The binder covers a patch where short helices meet two loops. The helices offer greasy leucines and alanines, edged with aspartates and an arginine; the loops offer exposed backbone and, in one of them, two glutamates. The target is a helix-turn-helix domain-containing protein, and the binder is a nanobody, a single antibody domain that reaches out with three loops, CDR1, CDR2 and CDR3.

Target: MTTTDQARPFRLVLTVEEAADRLGIGRTLMYALVSAGEVESVRIGRLRRVPTDALDDYVLRLRTLGGAA

Starting binder: QVQLVESGGGLVQPGGSLRLSCAASGSSVKLGTVGWYRQAPGEQRESVASMVAFLPPKYADSVKGRFTISRDNAKNTVALQMNSLKPEDTAVYYCHAISFSGGRRNNYWGQGTQVTVSS

Predicted structure:
Amino acid sequence: MTTTDQARPFRLVLTVEEAADRLGIGRTLMYALVSAGEVESVRIGRLRRVPTDALDDYVLRLRTLGGAA
Amino acid sequence: QVQLVESGGGLVQPGGSLRLSCAASGSSVKLGTVGWYRQAPGEQRESVASMVAFLPPKYADSVKGRFTISRDNAKNTVALQMNSLKPEDTAVYYCHAISFSGGRRNNYWGQGTQVTVSS
């Protein structure tokens, strides 16, 4: 197993487009998910960003029945 | 400060139907995943239905084809239509919702509504 991590830059927060790309979905759908309160976003000044762990949490909910933990 | 309030429970004969409602109030906080859980005496609380935004609902095997979850985002309400009820559906039913605030996932629960299926 190769564990080299210089192949991709790491970011703690993503643009909406980067978050959509990370999930393999369209930008319009990602905005809809954020607007509906399904995926977390934060603002840094005027910029909207999606934390990377918000995507992990979303994927977990796709894989399970219910969301209580 | 989201408050979930269930209604619509009661006593019904086997084969009957009930419609549960859940209203979210108190805050403009948006709700993501919503669902219904139930707990019978002496048993663990179990998920019976859930709805992730923009996706088809999911159901426990024991209720598929009989129960239907729905939501109305304009009214911030969630419903559970329960058809062909059986005695084993007897339980307290709880509304559940996830909300994100301050970068944190929050779980909200209603206080529950009793459903009793008996002759």

Residues are numbered straight along each chain, not by an antibody scheme. Everything here, structures and outcomes alike, is computed; nothing has been measured in a laboratory.

In the starting model, binder F54 (CDR2) sits on target A32, L33 and A36, R105 (CDR3) pairs with the acidic D57, and T33 (CDR1) hydrogen-bonds to E38. This design is the first template; a variant replaces it only if it is predicted to bind better.

Does the variant with G to M at position 32 enhance binding? G32, in CDR1, lies lightly against target A36, G37 and E38. No, predicted binding is reduced, and the template stays. M32 has no reliably modelled position, so its contacts can't be read. A likely reason is size: a long side chain has to fit where there was none.

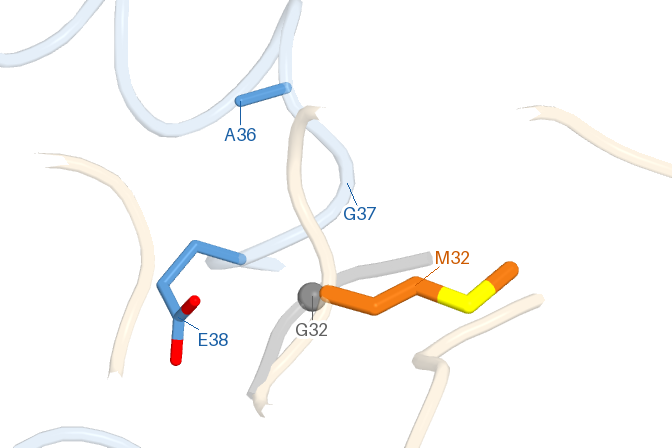
G to M at position 32 laid onto the earlier design's pose, with the old side chain gray, the new one orange and target residues A36, G37 and E38 blue. Each close-up shows one of several predicted models, with close polar atoms joined by dashes; the text follows the consensus of the predictions, so the two can differ.

Four changes arrive together: K to T at 30, T to P at 33, V to W at 52 and Y to G at 59. Keep or toss, binding-wise? K30 hydrogen-bonds to the backbone of S35 and rests on A36; T33 hydrogen-bonds to E38 and R61; V52 leans on E38; Y59 grazes L65. Toss; binding is predicted to worsen. The new residues have no dependable placement. The set removes a positive charge and a hydroxyl that were both bonding, which may contribute, but no single change can be blamed.

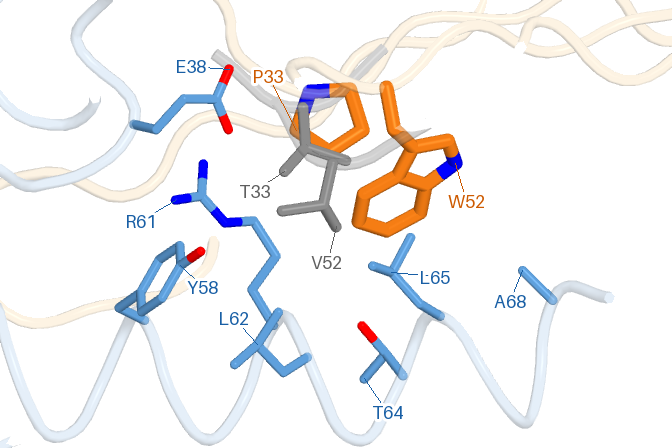
V to W at position 52 and T to P at position 33, near target residues E38, R61 and L65.

What is the expected outcome of L to V at position 55? L55, in CDR2, makes only slight contact with target Y58 and L62. Much improved binding, by prediction, so V55 joins the template. V55 now rests firmly on L62, and K58 nearby gains contact with L65. Perhaps the smaller greasy side chain simply fits better here.

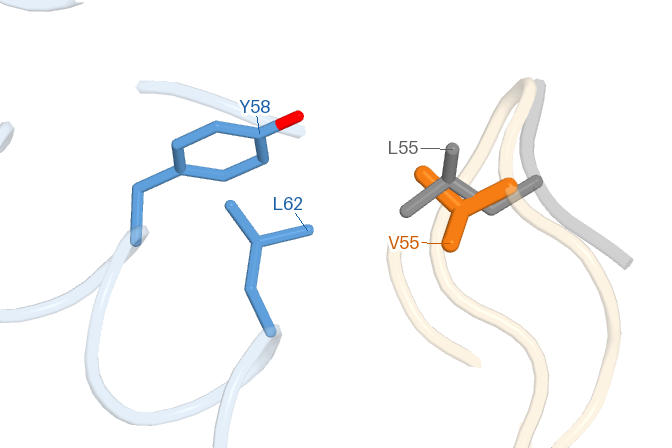
L to V at position 55, with target residues Y58 and L62.

Judge K to R at position 58: does binding drop? K58, in CDR2, hydrogen-bonds to the backbone of R61 and lies against T64 and L65. No, it is predicted to hold steady, and the template keeps K58. R58 hydrogen-bonds to the backbone of R63 instead. Both side chains are long and positively charged, which probably explains why the swap costs little.

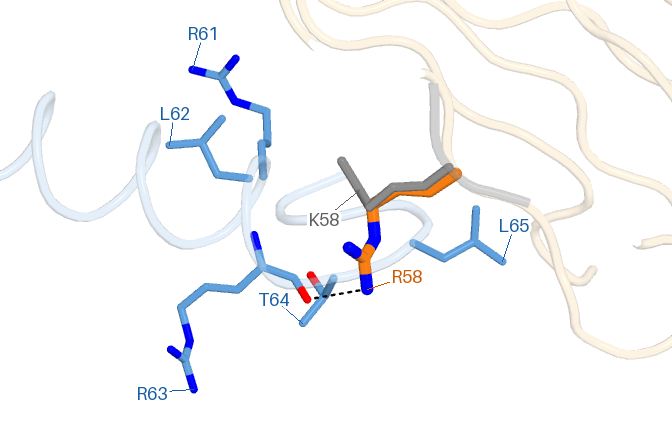
K to R at position 58, with target residues R61, R63, T64 and L65.

Would F to S at position 54 make the binder better? F54 covers A32, L33 and A36, a greasy stretch of target helix. Probably not; it looks far worse, and F54 stays. S54 can't be placed with confidence. The likely reason is that a small polar side chain can't replace the oily surface of a phenylalanine.

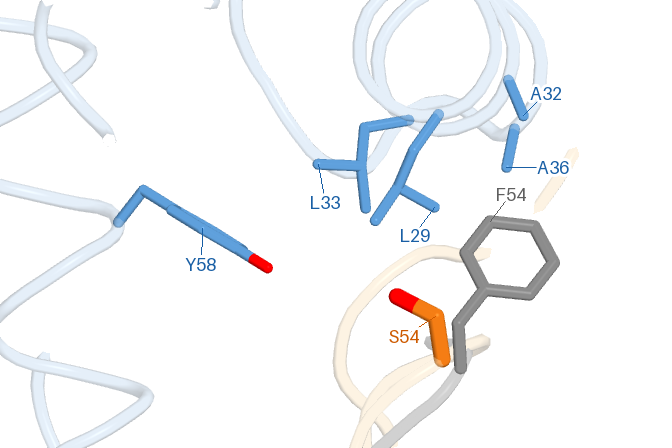
F to S at position 54 laid onto the earlier design's pose, with target residues L29, A32, L33 and A36.

Now V to Y at 52, I to Q at 98, S to H at 99 and F to Y at 100, all at once. How would you characterise their impact on the bound state? V52 touches E38 and R61; I98 and S99 only skim the target near G37; F100 shares a backbone hydrogen bond with G37 and lies along the loop from G37 to E40. The bound state is predicted to be strongly destabilised, so the template is unchanged. None of the four new side chains has a trustworthy position, and the contacts don't show which change does the harm.

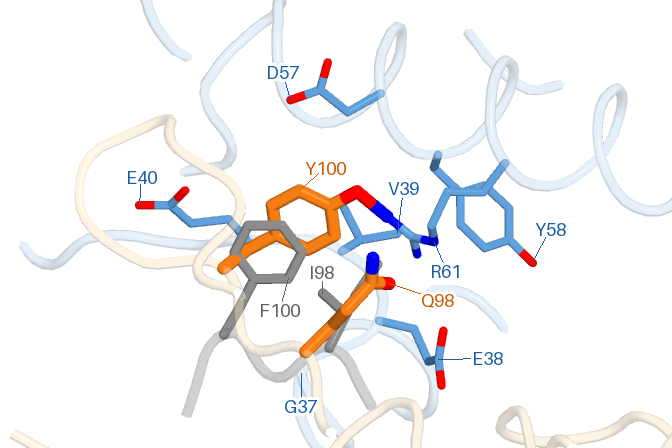
F to Y at position 100 and I to Q at position 98, near target residues G37, E38, E40 and R61.

Does Y to I at position 59 enhance binding? Y59, at the edge of CDR2, just brushes target L65. Yes, it is predicted to, and I59 enters the template. Yet I59 itself has no steady contact with the target. The gains appear next door: S50 now hydrogen-bonds to the backbone of L65, and both S50 and T33 lie against that leucine. The effect seems indirect, and the contacts don't say how it arises.

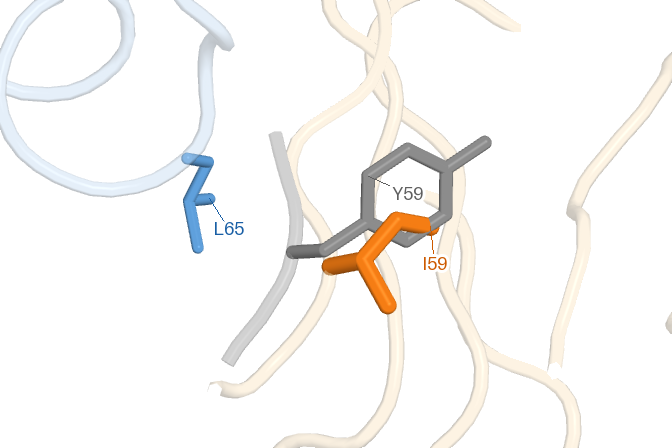
Y to I at position 59, with target residue L65.

L to Y at 31, T to S at 33, I to V at 98 and G to A at 103: keep or toss? L31 grazes A36, and T33 hydrogen-bonds to E38 and R61 while touching L65. I98 skims G37 and R61, and G103 skims E40 and S41. Toss; binding is predicted to worsen badly, and the template stands. No new side chain is confidently placed. Several of these swaps are chemically mild, so the size of the loss isn't explained, and blame can't be divided.

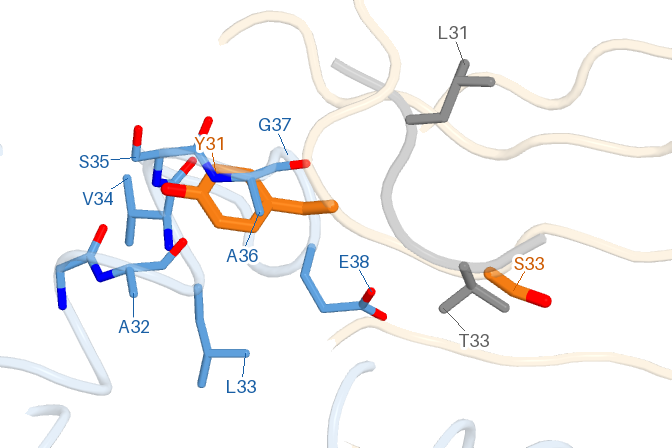
T to S at position 33 and L to Y at position 31 laid onto the earlier design's pose, near target residues A36, G37 and E38.

What is the expected outcome of L to S at position 31 alone? L31 has that same light touch on A36. Probably greatly diminished binding, so L31 remains. S31 still grazes A36, but the whole pose shifts: T33 loses its backbone hydrogen bond to E38 and its contact with L65. Trading a greasy side chain for a polar one beside an alanine may be the cause.

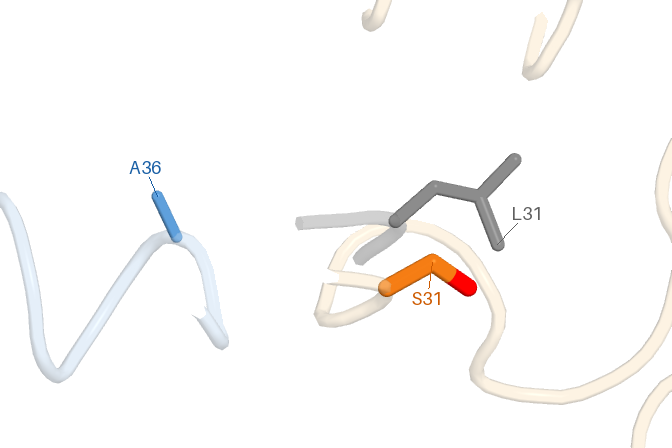
L to S at position 31, with target residue A36.

Judge F to I at position 100: does binding drop? F100 shares its backbone hydrogen bond with G37 and spreads over G37, E38, V39, E40 and R61. Yes, it is predicted to drop, and F100 is retained. I100 keeps the backbone bond, but its side chain now meets only E40. The smaller, non-aromatic side chain probably covers too little.

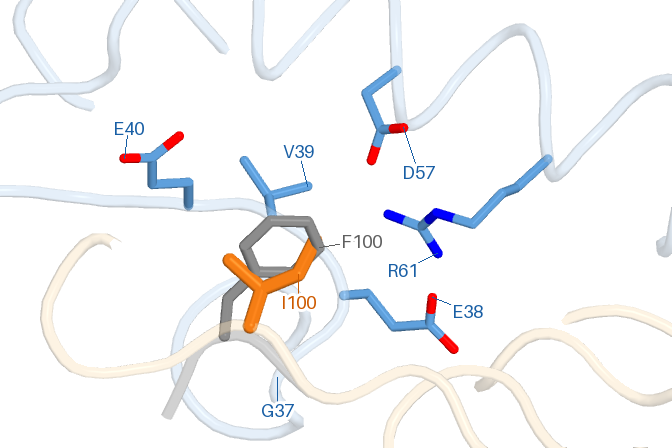
F to I at position 100, with target residues G37, E38, V39, E40 and R61.

Would F to L at position 54 make the binder better? In this template F54 covers L29, A32, L33 and A36, and leucine is greasy too. Probably not; it looks far worse, and F54 stays. L54 has no reliable position. Since even an oily replacement fails in the model, the breadth of the aromatic ring may matter as well as its greasiness.

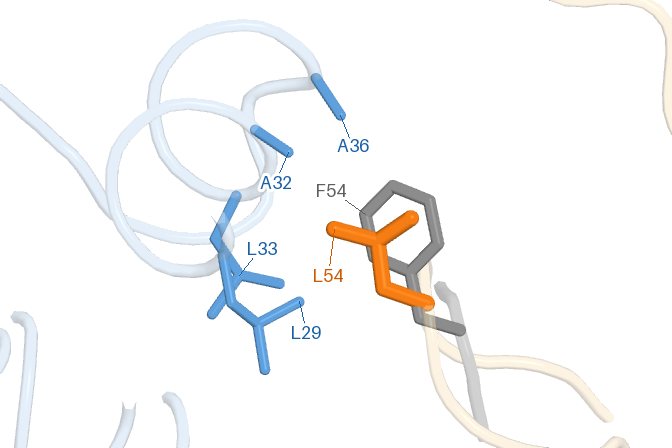
F to L at position 54, with target residues L29, A32, L33 and A36.

Take L to V at 31, V to M at 52, S to N at 99 and F to Y at 100 together. How would you characterise their impact? L31 grazes A36, V52 touches E38, L62, L65 and G66, S99 skims G37, and F100 sits as before. The bound state is predicted to be stabilised, and all four changes join the template. M52 now also reaches Y58 and R61. Y100 moves to a new site, hydrogen-bonding to D53 and lying against D53, A54 and D57. N99 has no steady contact. A polar hydroxyl beside an aspartate makes chemical sense, but the credit belongs to the set.

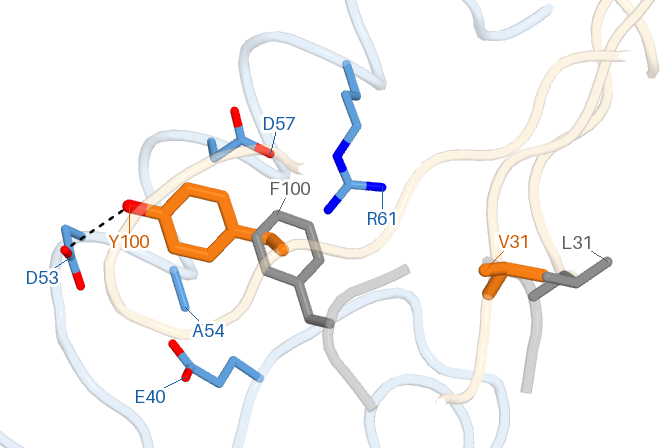
F to Y at position 100 and L to V at position 31, the old binder laid onto the new pose, with target residues E40, D53, A54, D57 and R61.

Does K to R at position 30 enhance binding? K30 hydrogen-bonds to the backbone of S35. No, predicted binding is unaltered, and K30 stays. R30 makes the same hydrogen bond and adds contact with A36. The shared length and positive charge probably make the two interchangeable.

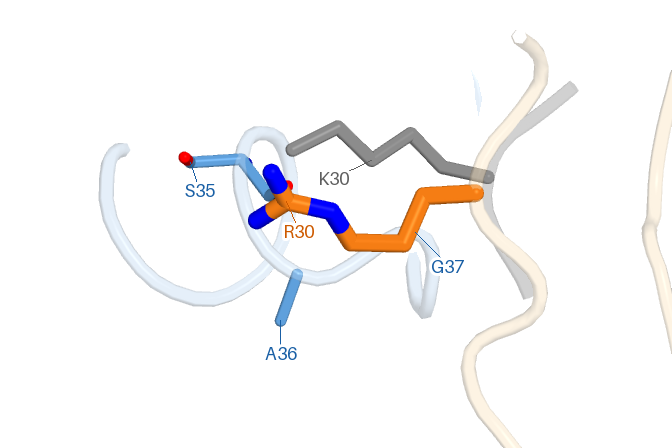
K to R at position 30, with target residues S35, A36 and G37.

M to K at position 52: keep or toss? M52 spans E38, Y58, R61, L62 and L65. Toss; predicted binding is far worse, and M52 stays. K52 has no dependable placement. A likely problem is a positive charge set among leucines and next to R61.

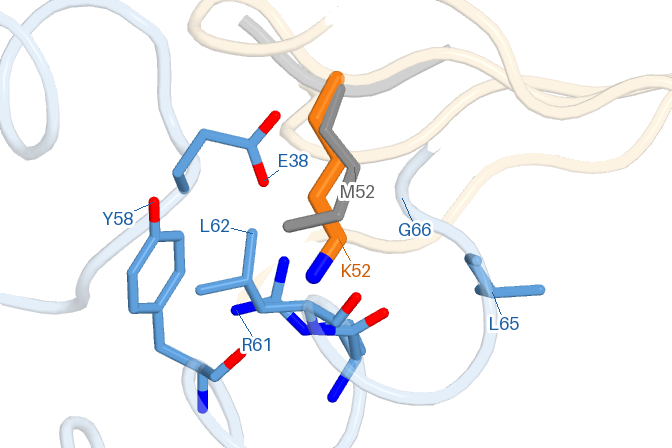
M to K at position 52 laid onto the earlier design's pose, with target residues E38, Y58, R61, L62 and L65.

What is the expected outcome of V to Q at position 55? V55 rests on L62 and G66. Probably much diminished binding, so V55 remains. Q55 still touches L62 but leaves G66, and S50 and T33 both lose their hold on L65. A polar side chain is probably a poor partner for this greasy spot.

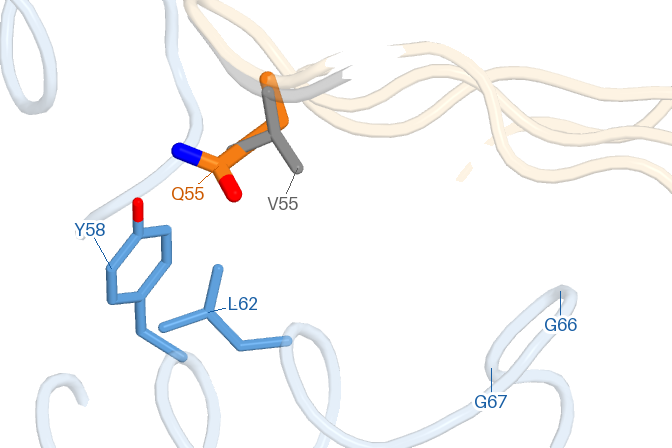
V to Q at position 55, with target residues Y58, L62, G66 and G67.

Judge S to Y at position 50: does binding drop? S50 hydrogen-bonds to the backbone of L65 and lies against it. Yes, it is predicted to drop sharply, and S50 stays. Y50 touches L65 and G66 but lacks that hydrogen bond, while T33 loses its side-chain bond to E38. The bulk of tyrosine is the likely culprit.

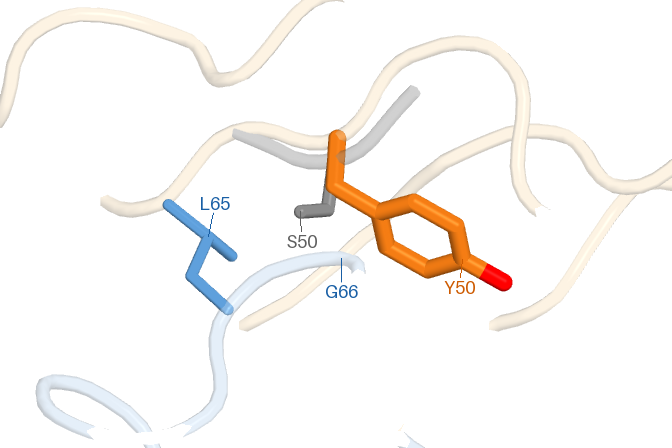
S to Y at position 50, with target residues L65 and G66.

Would M to F at position 52 make the binder better? M52 still spans E38, Y58, R61, L62 and L65, and phenylalanine is also greasy. Probably not; it looks far worse, and M52 stays. F52 isn't confidently placed. Perhaps a rigid ring suits this uneven mix of neighbours less well than a flexible chain.

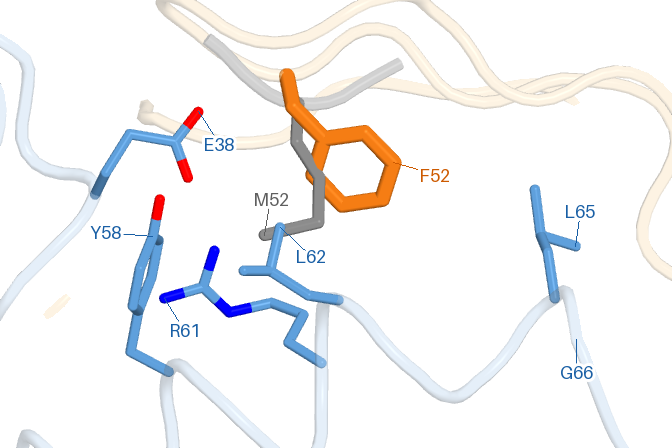
M to F at position 52, with target residues E38, Y58, R61, L62 and L65.

How would you characterise the impact of M to L at position 51? M51, in CDR2, barely reaches L65. The bound state is predicted to be stabilised, and L51 enters the template. L51 has no steady contact with the target, so the contacts leave this gain unexplained.

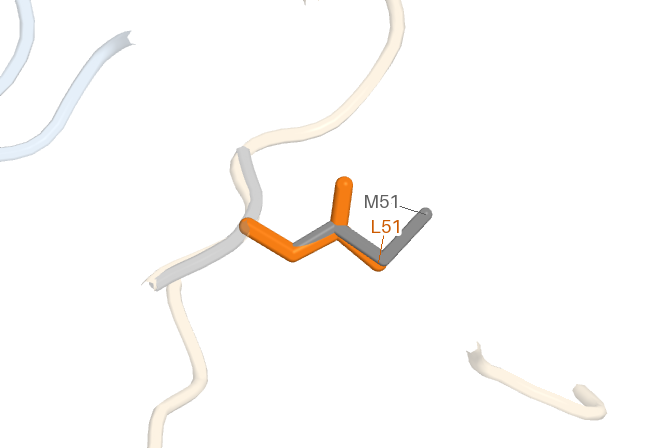
M to L at position 51, where no target residue is close enough to be drawn.

Does the variant with V to L at 31, M to F at 52, V to L at 55 and Y to F at 100 enhance binding? V31 grazes A36 and G37, M52 and V55 cover the L62 area, and Y100 hydrogen-bonds to D53. No, predicted binding is greatly reduced, and the template stands. F52 keeps all of M52's contacts and adds G66, but L55 loses L62, F100 loses the bond to D53, and S50 lets go of L65. Those losses may add up; no one change can be singled out.

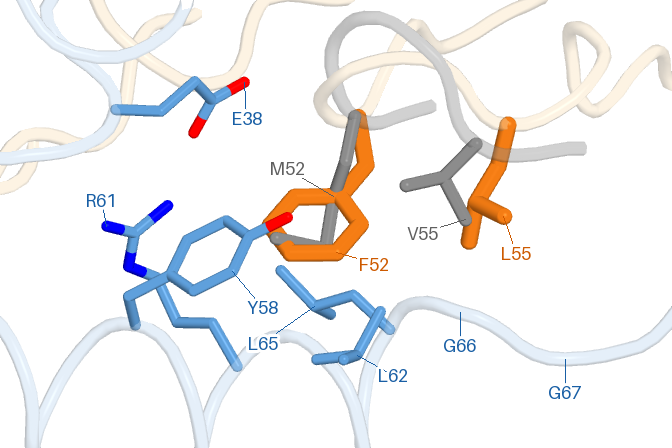
M to F at position 52 and V to L at position 55, with target residues E38, R61, L62, L65 and G66.

The best design is therefore the template that gained L51. It also carries V31, M52, V55, I59, N99 and Y100, and is predicted to bind far better than the starting binder.

Final binder: QVQLVESGGGLVQPGGSLRLSCAASGSSVKVGTVGWYRQAPGEQRESVASLMAFVPPKIADSVKGRFTISRDNAKNTVALQMNSLKPEDTAVYYCHAINYSGGRRNNYWGQGTQVTVSS

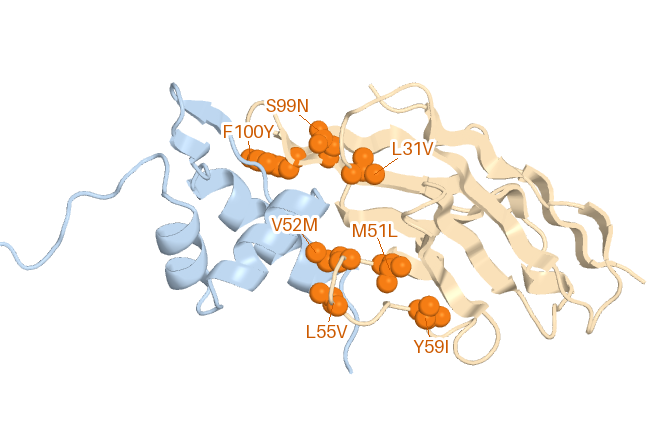
The whole final complex, target pale blue and binder pale orange, with the side chains that differ from the start as orange spheres.

So what does this target want from a binder? The predictions favor a broad aromatic at 54, over the greasy helix face of L29, A32 and L33; neither serine nor leucine stands in for it. At 55 they favor compact, greasy valine against L62 and G66, and disfavor polar glutamine. At 52, flexible methionine outranks both lysine and phenylalanine, though its advantage over valine was seen only within a set.

Small residues suit 32 and 50, where methionine and tyrosine respectively cost binding in the model. Long, positively charged side chains suit 30 and 58, where lysine and arginine score alike, each reaching target backbone. At 31, a greasy residue is favored over serine; valine's benefit there is tied to its companions. At 100, isoleucine falls short of phenylalanine, while tyrosine's bond to D53 is promising but never tested alone. T33 bonds to E38 and R61 in the final model, and every set that replaced it fared worse, though never in isolation.

Avoid, then, polar side chains on the leucine patch and bulk where the fit is close. And stay curious about positions 51 and 59: both improved the prediction without steady contacts of their own, a reminder that a contact list doesn't explain everything.